Mutations at the interface of a nanobody with a PTS EIIA domain

The surface covered by the nanobody combined a hydrophobic patch, formed by a helix and neighbouring loops, with a more polar rim. It belonged to a PTS EIIA type-2 domain-containing protein from Lacticaseibacillus. All structures and binding outcomes described here were computed, and none was measured.

Target sequence: MLATYTNLNAISTNQDYSTASTALHAAGTLLERGGFSNPAYTDAILDNYQHNGAYFVIAPGIALPHARPIGVLKSGISILTLKTPLDFGNTANGPADLIVALAATGNNDHLALLSQLVTTLSDRWRYQQLVAAESAAALYQLLE

Starting nanobody: EVQLVESGGGLVQAGGSLRLSCVASGITESLIWMAWYRQPPGNERDWVATIFTRFTSSADSVKGRFTVSRDNAKNTLYLQMNSLEPEDTATYYCWDAIEQIWGQGTLVTVSS

Modelled complex:
């Protein structure tokens, strides 16, 4: 259940950002607000994007930014939805409007978290429900 | 410790095919999130293809010609490269997105 990996402080809906870096910074800050990380992890996410590009746009509409667990306090996710899909530079999958930043303290936690994400996001109806949620509370209920 | 070792590079004529392999050692995971990158001579490293669980994607420049796959029983990631062009000449690297480690690279040279 993805709900066990997040909380209302780590969810923000219907936001707009002009650049990929500002959206990634916001996704990292949500992890901090949720208690999953400190600012070093937000910096690490941005550094990873700068060095390795947009490999983390794994399907149309969906980005899973992450980094090495520098500054990760506990395993969890932030969820950011955008009014306007944002181009991260992945031409194969295009822009994303669902940004799920991942924080994991070890490899087993990564695998467990990714398994839950795949289960939820494999269904395009689930993706559509998530991006259509009008509040953090509404989005959180969809993860239960 | 985790190590990635690429192999299968070499010299091939345009229109030919190669299959690259990336063998992972020291990893107990299923190669759940892996990618191929390439670095043409004198240029920046470019993303080529990604495999994430059962989903794959590839750069537009190689779409339809290159296929990424894996064999978890052998801890091996593959890149099947067909219809090779001289512009595909590069050192090819595999990368583990979770561990964030690189292989040493394998050189592919495509001649006219």
């Amino acid at each position: 259940m993805l709900a066990t990996y997040t909380n209302l402080n780590a969810i923000s809906t219907n936001q707009d950002y002009s650049t990929a870096s500002t959206a990634l910074h916001a996704a990292g800050t949500l992890l901090e607000r949720g208690g999953f990380s400190n600012p070093a992890y937000t910096d690490a996410i941005l550094d990873n994007y700068q060095h390795n590009g947009a490999y983390f746009v794994i399907a149309p509409g969906i980005a899973l930014p992450h980094a090495r667990p520098i500054g990760v306090l506990k395993s969890g996710i932030s969820i950011l939805t955008l009014k306007t899909p944002l181009d991260f530079g992945n031409t194969a999958n295009g822009p994303a409007d669902l940004i799920v930043a991942l924080a994991a303290t070890g490899n087993n936690d990564h695998l467990a978290l990714l398994s839950q994400l795949v289960t939820t996001l494999s269904d395009r109806w689930r993706y559509q429900q998530l991006v259509a949620a009008e509040s953090a509370a509404a989005l959180y209920q969809l993860l239960e | 410790e985790v190590q990635l070792v690429e192999s299968g590079g070499g010299l091939v004529q345009a229109g030919g095919s190669l299959r690259l392999s990336c063998v992972a050692s020291g990893i107990t995971e299923s190669l759940i999130w892996m990618a191929w990158y390439r670095q043409p001579p004198g240029n920046e490293r470019d993303w080529v293809a990604t495999i994430f669980t059962r989903f794959t994607s590839s750069a537009d420049s190689v779409k339809g010609r290159f296929t990424v796959s894996r064999d978890n029983a052998k801890n091996t990631l593959y890149l099947q490269m067909n219809s090779l062009e001289p512009e595909d000449t590069a050192t090819y690297y595999c990368w583990d997105a979770i561990e964030q480690i690189w292989g040493q690279g394998t050189l592919v040279t495509v001649s006219s």

Residues were numbered sequentially along each chain, without an antibody numbering scheme. In each round, a script mutated the best design so far, the incumbent, and the variant was compared with it.

Round 1. S57I and S58L replaced two CDR2 serines that grazed the target's Ala92 and, for Ser57, Asn93. The variant was a much poorer predicted binder. Ile57 reached the target's Ile58, while the binder's Leu58 still only brushed Ala92. Bulky hydrophobic groups may have suited this exposed edge badly, although the contacts offered no clear explanation.

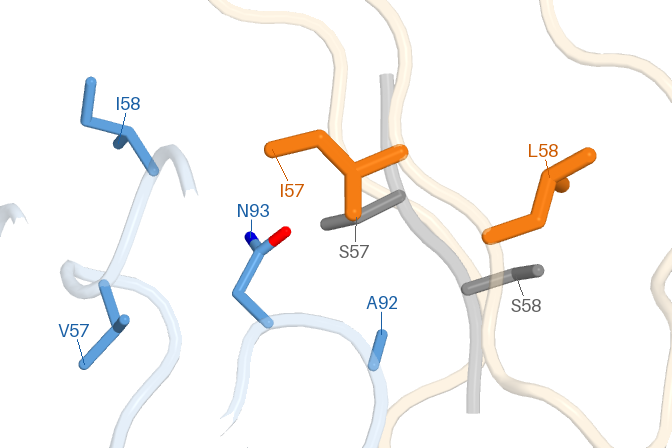
S57I and S58L near the target's Ile58, Ala92 and Asn93, with old side chains in gray, new ones in orange and target residues in blue. In every panel, a dashed line is a polar contact in that particular model; the text goes by what most predictions agree on, which may be fewer bonds.

Round 2. W33L and F52I changed two aromatic residues. Trp33, in CDR1, had rested against the target's Tyr55, Phe56, Ile58, Leu64 and His66, and Phe52, in CDR2, against Ile58, Leu64, Leu114 and Val118. The pair was predicted to weaken binding greatly, and the complex could not be modelled reliably. Shrinking both probably left the hydrophobic patch underfilled.

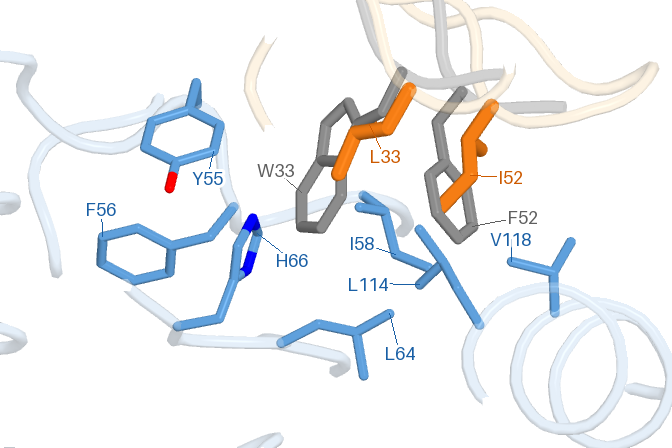
W33L and F52I with the target's Tyr55, Phe56, Ile58, Leu64, His66, Leu114 and Val118.

Round 3. F52L altered the same phenylalanine, while Q100D replaced a CDR3 glutamine that hydrogen-bonded to the target's Asn48 and Arg68 and lay against Ala67. Predicted binding was essentially unchanged, and the incumbent stayed. Leu52 kept all its predecessor's partners except Leu64, and Asp100 retained only contact with Arg68. Leucine appeared to cover enough of the patch without a ring.

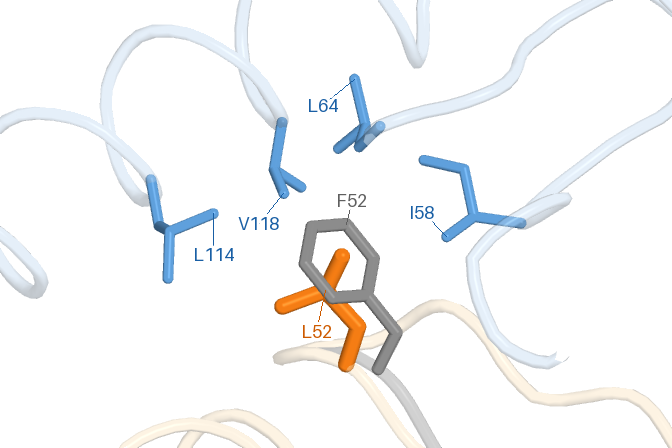
F52L among the target's Ile58, Leu64, Leu114 and Val118.

Round 4. I32L changed a CDR1 residue lying on the target's Leu111 and Leu114, and I98H a CDR3 residue against His110. The result was a poorer predicted binder. His98 hydrogen-bonded to His110 and reached Asn107 and Leu111, but Leu32 lost steady contact, and the binder's Gln100 lost its bond to Asn48. The new polar interaction may not have repaid these losses.

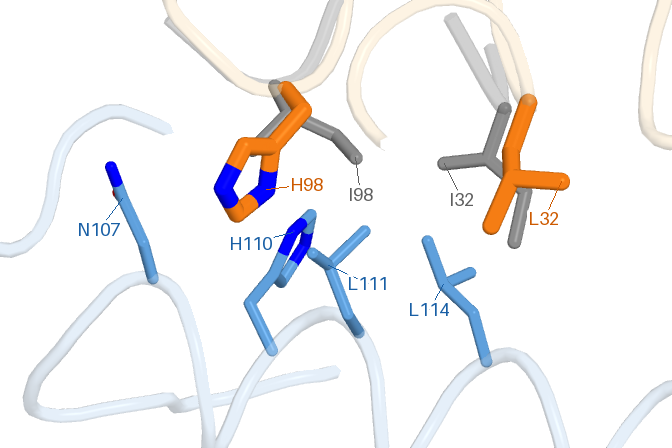
I32L and I98H beside the target's Asn107, His110, Leu111 and Leu114.

Round 5. F52Y added a hydroxyl to the ring in the hydrophobic patch, and I98T replaced the isoleucine against the target's His110. Together they were predicted to weaken binding sharply. Both new residues kept the same partners, so the contacts alone did not explain the decline. Placing hydroxyl groups in largely nonpolar surroundings may have carried a desolvation cost.

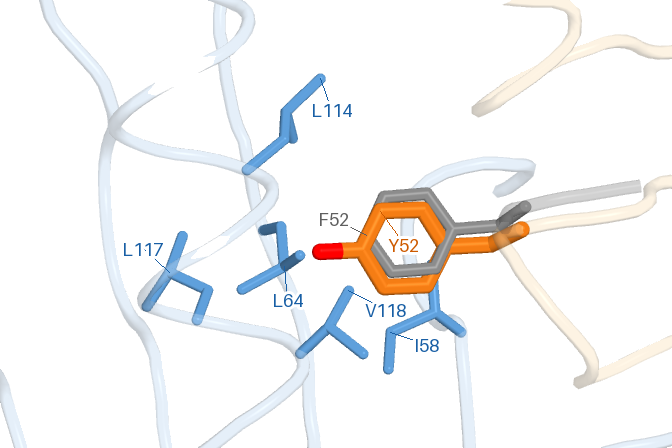
F52Y with the target's Ile58, Leu64, Leu114, Leu117 and Val118.

Round 6. F55Y modified a CDR2 ring resting on the target's Ser122, and E99D shortened a CDR3 glutamate hydrogen-bonded to Asn107. This variant was a poorer predicted binder. The binder's Tyr55 stayed on Ser122 without gaining a hydrogen bond, while Asp99 only skimmed Arg68 and Asn107. Either the unpaired hydroxyl or the shorter reach could have been responsible.

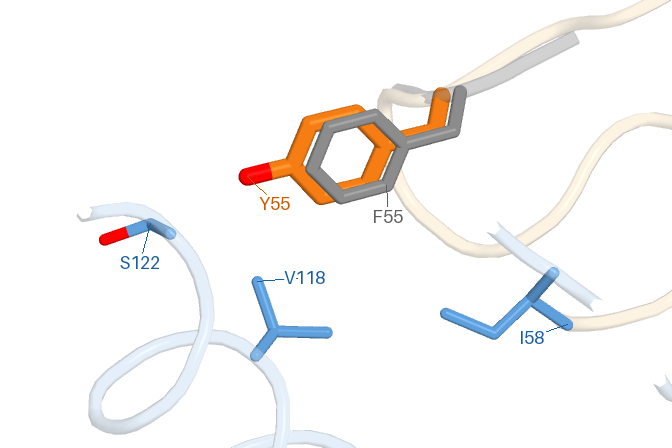
F55Y near the target's Ile58, Val118 and Ser122.

Round 7. F52G removed the side chain touching the target's Ile58, Leu64, Leu114 and Val118, and F55Y again altered the ring on Ser122. A large weakening of binding was predicted, and no dependable binding arrangement emerged. Glycine probably left a cavity and loosened CDR2, although its effect was not tested alone.

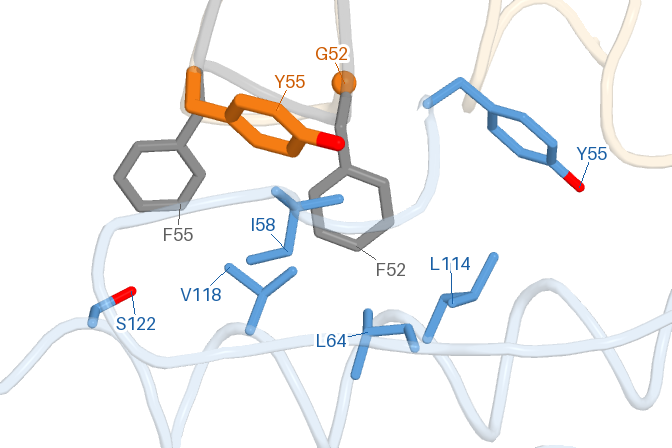
F52G and F55Y, overlaid on the earlier design's pose, with the target's Ile58, Leu64, Leu114, Val118 and Ser122.

Round 8. T53L replaced a CDR2 threonine touching the target's Val118, and I98L rebranched the side chain against His110. The variant was a better predicted binder and became the incumbent. Both leucines kept those partners and also reached Leu114, and the backbone of the binder's Glu99 gained a hydrogen bond to Arg68. Hydrophobic coverage of the helix from two loops plausibly outweighed the CDR1 contacts lost with Leu111 and Leu114.

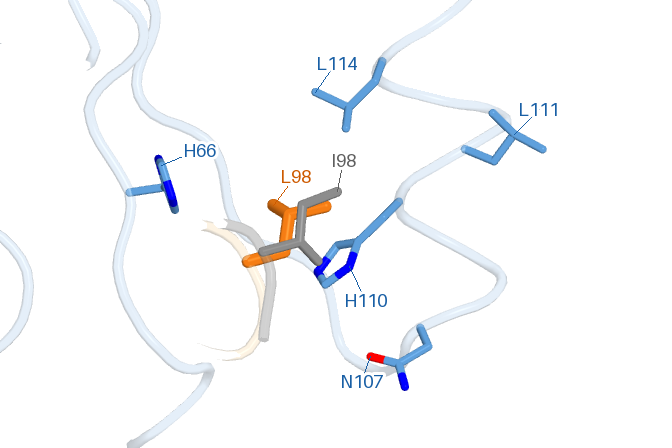
I98L with the target's His66, Asn107, His110, Leu111 and Leu114.

Round 9. F52L returned to the phenylalanine in the hydrophobic patch, alongside I101W at a CDR3 position with no persistent target contact. The pair was predicted to strengthen binding and was carried forward. Leu52 again gave up Leu64, and Trp101 only brushed Arg68, but the binder's Trp33 now reached Leu114 and its Leu53 reached Ser115. The smaller residue at 52 may have let its neighbours settle closer, though neither mutation could be credited alone.

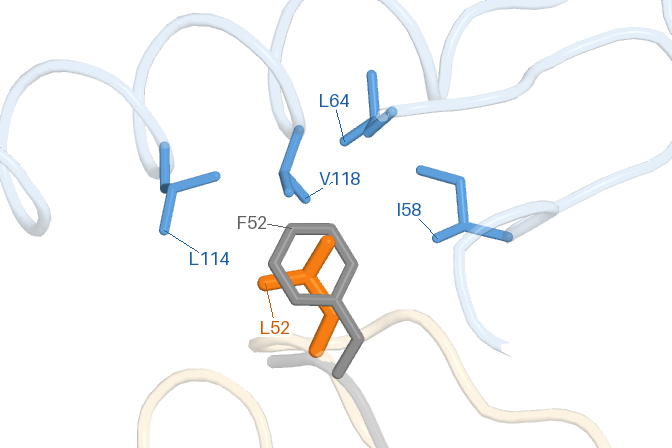
F52L against the target's Ile58, Leu64, Leu114 and Val118.

Round 10. S57K replaced the serine grazing the target's Asn93, and A97G removed a CDR3 methyl group resting on the target's Tyr55. The outcome was a much poorer predicted binder. Lys57 hydrogen-bonded to Ala92 and Asn93, and the Gly97 backbone to His66. However, position 97 no longer touched Tyr55, and the binder's Tyr37 and Trp95 both lost the target's Asn52. Exposed hydrogen bonds seemingly could not offset this loosening.

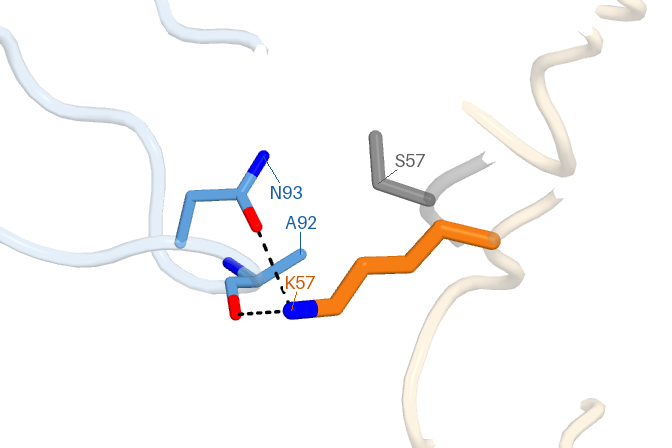
S57K beside the target's Ala92 and Asn93.

Round 11. S57G removed the same serine side chain near Asn93, while W95Y changed a CDR3 tryptophan lying against the target's Asn52 and Tyr55. These mutations were predicted to weaken binding substantially. Gly57 had no steady partner, whereas Tyr95 kept both contacts and added hydrogen bonds to Asn48 and Asn52. The smaller ring or a more flexible CDR2 may have been costly, but the contacts did not settle which.

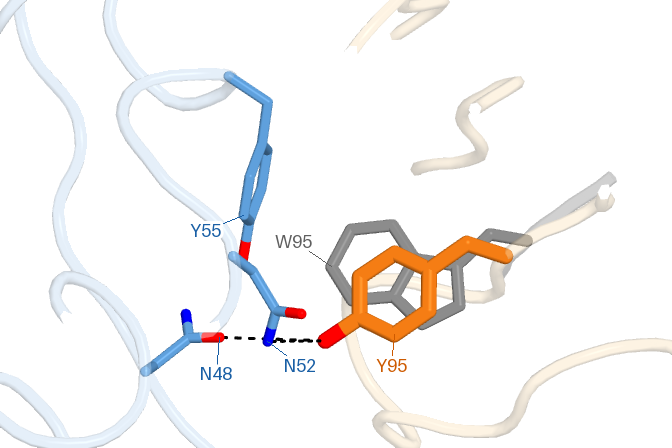
W95Y with the target's Asn48, Asn52 and Tyr55.

Round 12. E29L changed a CDR1 glutamate that by then only skimmed the target's Asn107, and L98N replaced the leucine spanning His110 and Leu114. The variant was a poorer predicted binder. Leu29 found no lasting contact. Asn98 hydrogen-bonded to His110, but both it and the binder's Leu53 lost Leu114. As in rounds 4 and 5, a polar residue at 98 accompanied a decline, suggesting a preference for nonpolar contact there.

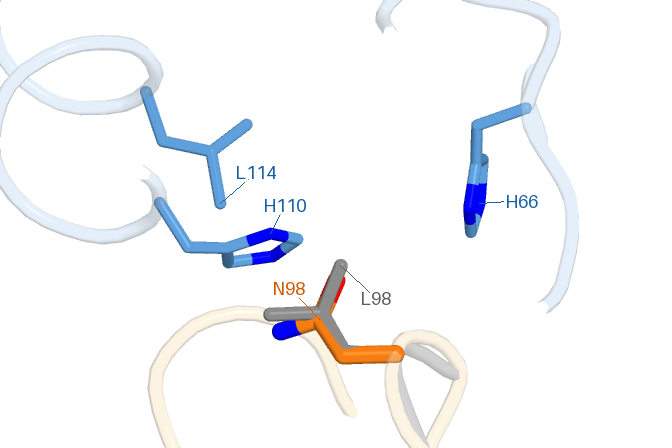
L98N near the target's His66, His110 and Leu114.

Round 13. R54W replaced a CDR2 arginine hydrogen-bonded to the target's Ser122, and E99D shortened the glutamate whose backbone bonded to Arg68. Predicted binding remained about level, so the incumbent was retained. Trp54 lay against Val118 and Thr119, perhaps compensating for the lost hydrogen bond. Asp99 preserved the bond to Arg68, which did not require a long side chain.

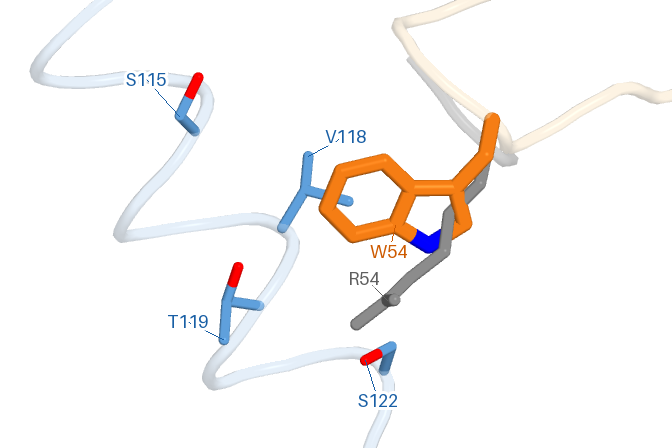
R54W along the target's Ser115, Val118, Thr119 and Ser122.

Round 14. F55I replaced a ring that now touched the target's Ile58, Val118 and Ser122, and A97S added a hydroxyl to the alanine on the target's Tyr55. The combination was predicted to strengthen binding and became the incumbent. Ile55 touched only Val118, while Ser97 kept Tyr55 and hydrogen-bonded to His66 through both backbone and side chain. Adding these bonds without sacrificing the aromatic contact was a plausible source of the gain, though F55I may also have contributed.

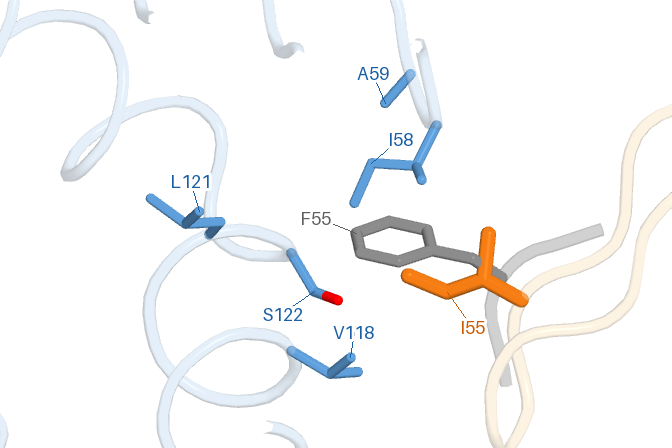
F55I with the target's Ile58, Ala59, Val118, Leu121 and Ser122.

Round 15. I32V shortened the residue on the target's Leu111, and L52Q put an amide in place of the leucine touching Ile58, Leu114 and Val118. This gave a much poorer predicted binder. Val32 kept Leu111 and gained Leu114, but Gln52 lost Val118, and CDR3 lost its backbone bonds to His66 and Arg68 and its contact with Leu114. A polar group in the hydrophobic patch probably unsettled the wider interface.

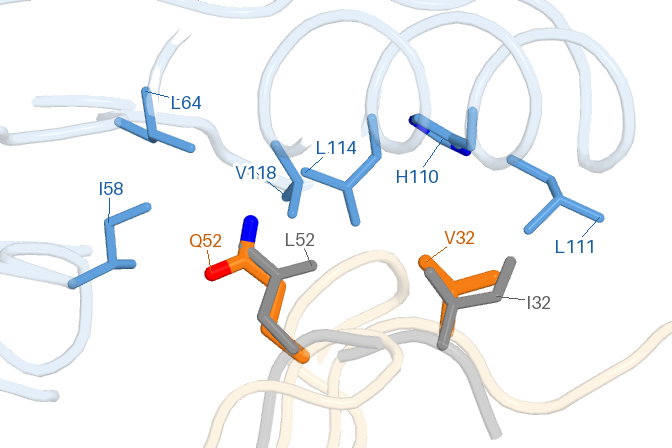
I32V and L52Q among the target's Ile58, Leu64, His110, Leu111, Leu114 and Val118.

The best design overall came from round 14 and carried F52L, T53L, F55I, A97S, I98L and I101W. It was a much better predicted binder than the starting nanobody, and its interface was modelled with confidence.

Final nanobody: EVQLVESGGGLVQAGGSLRLSCVASGITESLIWMAWYRQPPGNERDWVATILLRITSSADSVKGRFTVSRDNAKNTLYLQMNSLEPEDTATYYCWDSLEQWWGQGTLVTVSS

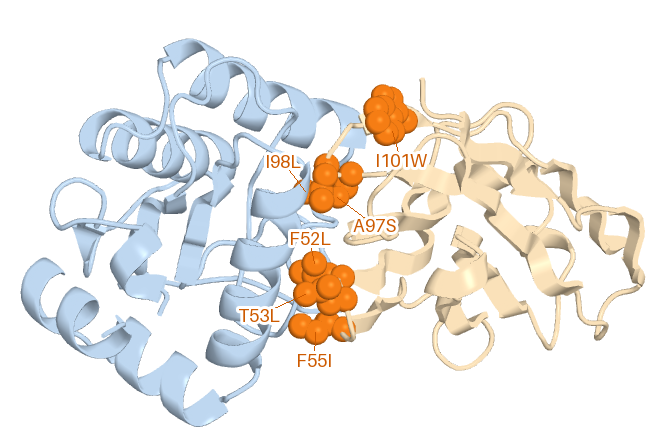
The final complex, with the target in pale blue, the binder in pale orange and side chains that differ from the start as orange spheres.

Because mutations came in pairs, the preferences of single positions remained inferences. The predictions favored nonpolar coverage of the target's Ile58, Leu114 and Val118, supplied by the binder's Trp33 and leucines at 52, 53 and 98, with Ile32 and Ile55 at the margins. Around the target's Tyr55, they favored the broad rings of Trp33 and Trp95 and a small serine at 97 that also bonded to His66. Hydrogen bonds from the binder's Tyr37, Asp60, Glu99 and Gln100 to the target's Asn52, Thr91, Arg68 and Asn48, respectively, completed the rim, where positions 99 and 100, like 54, appeared more tolerant.

The predictions disfavored glycine or polar groups at binder position 52, polar residues at 98, tyrosine at 55, and shrinking 33, 95 or 97. Every variant that replaced Ser57 was also a much poorer predicted binder. New hydrogen bonds were favored only where the surrounding hydrophobic contact was largely preserved.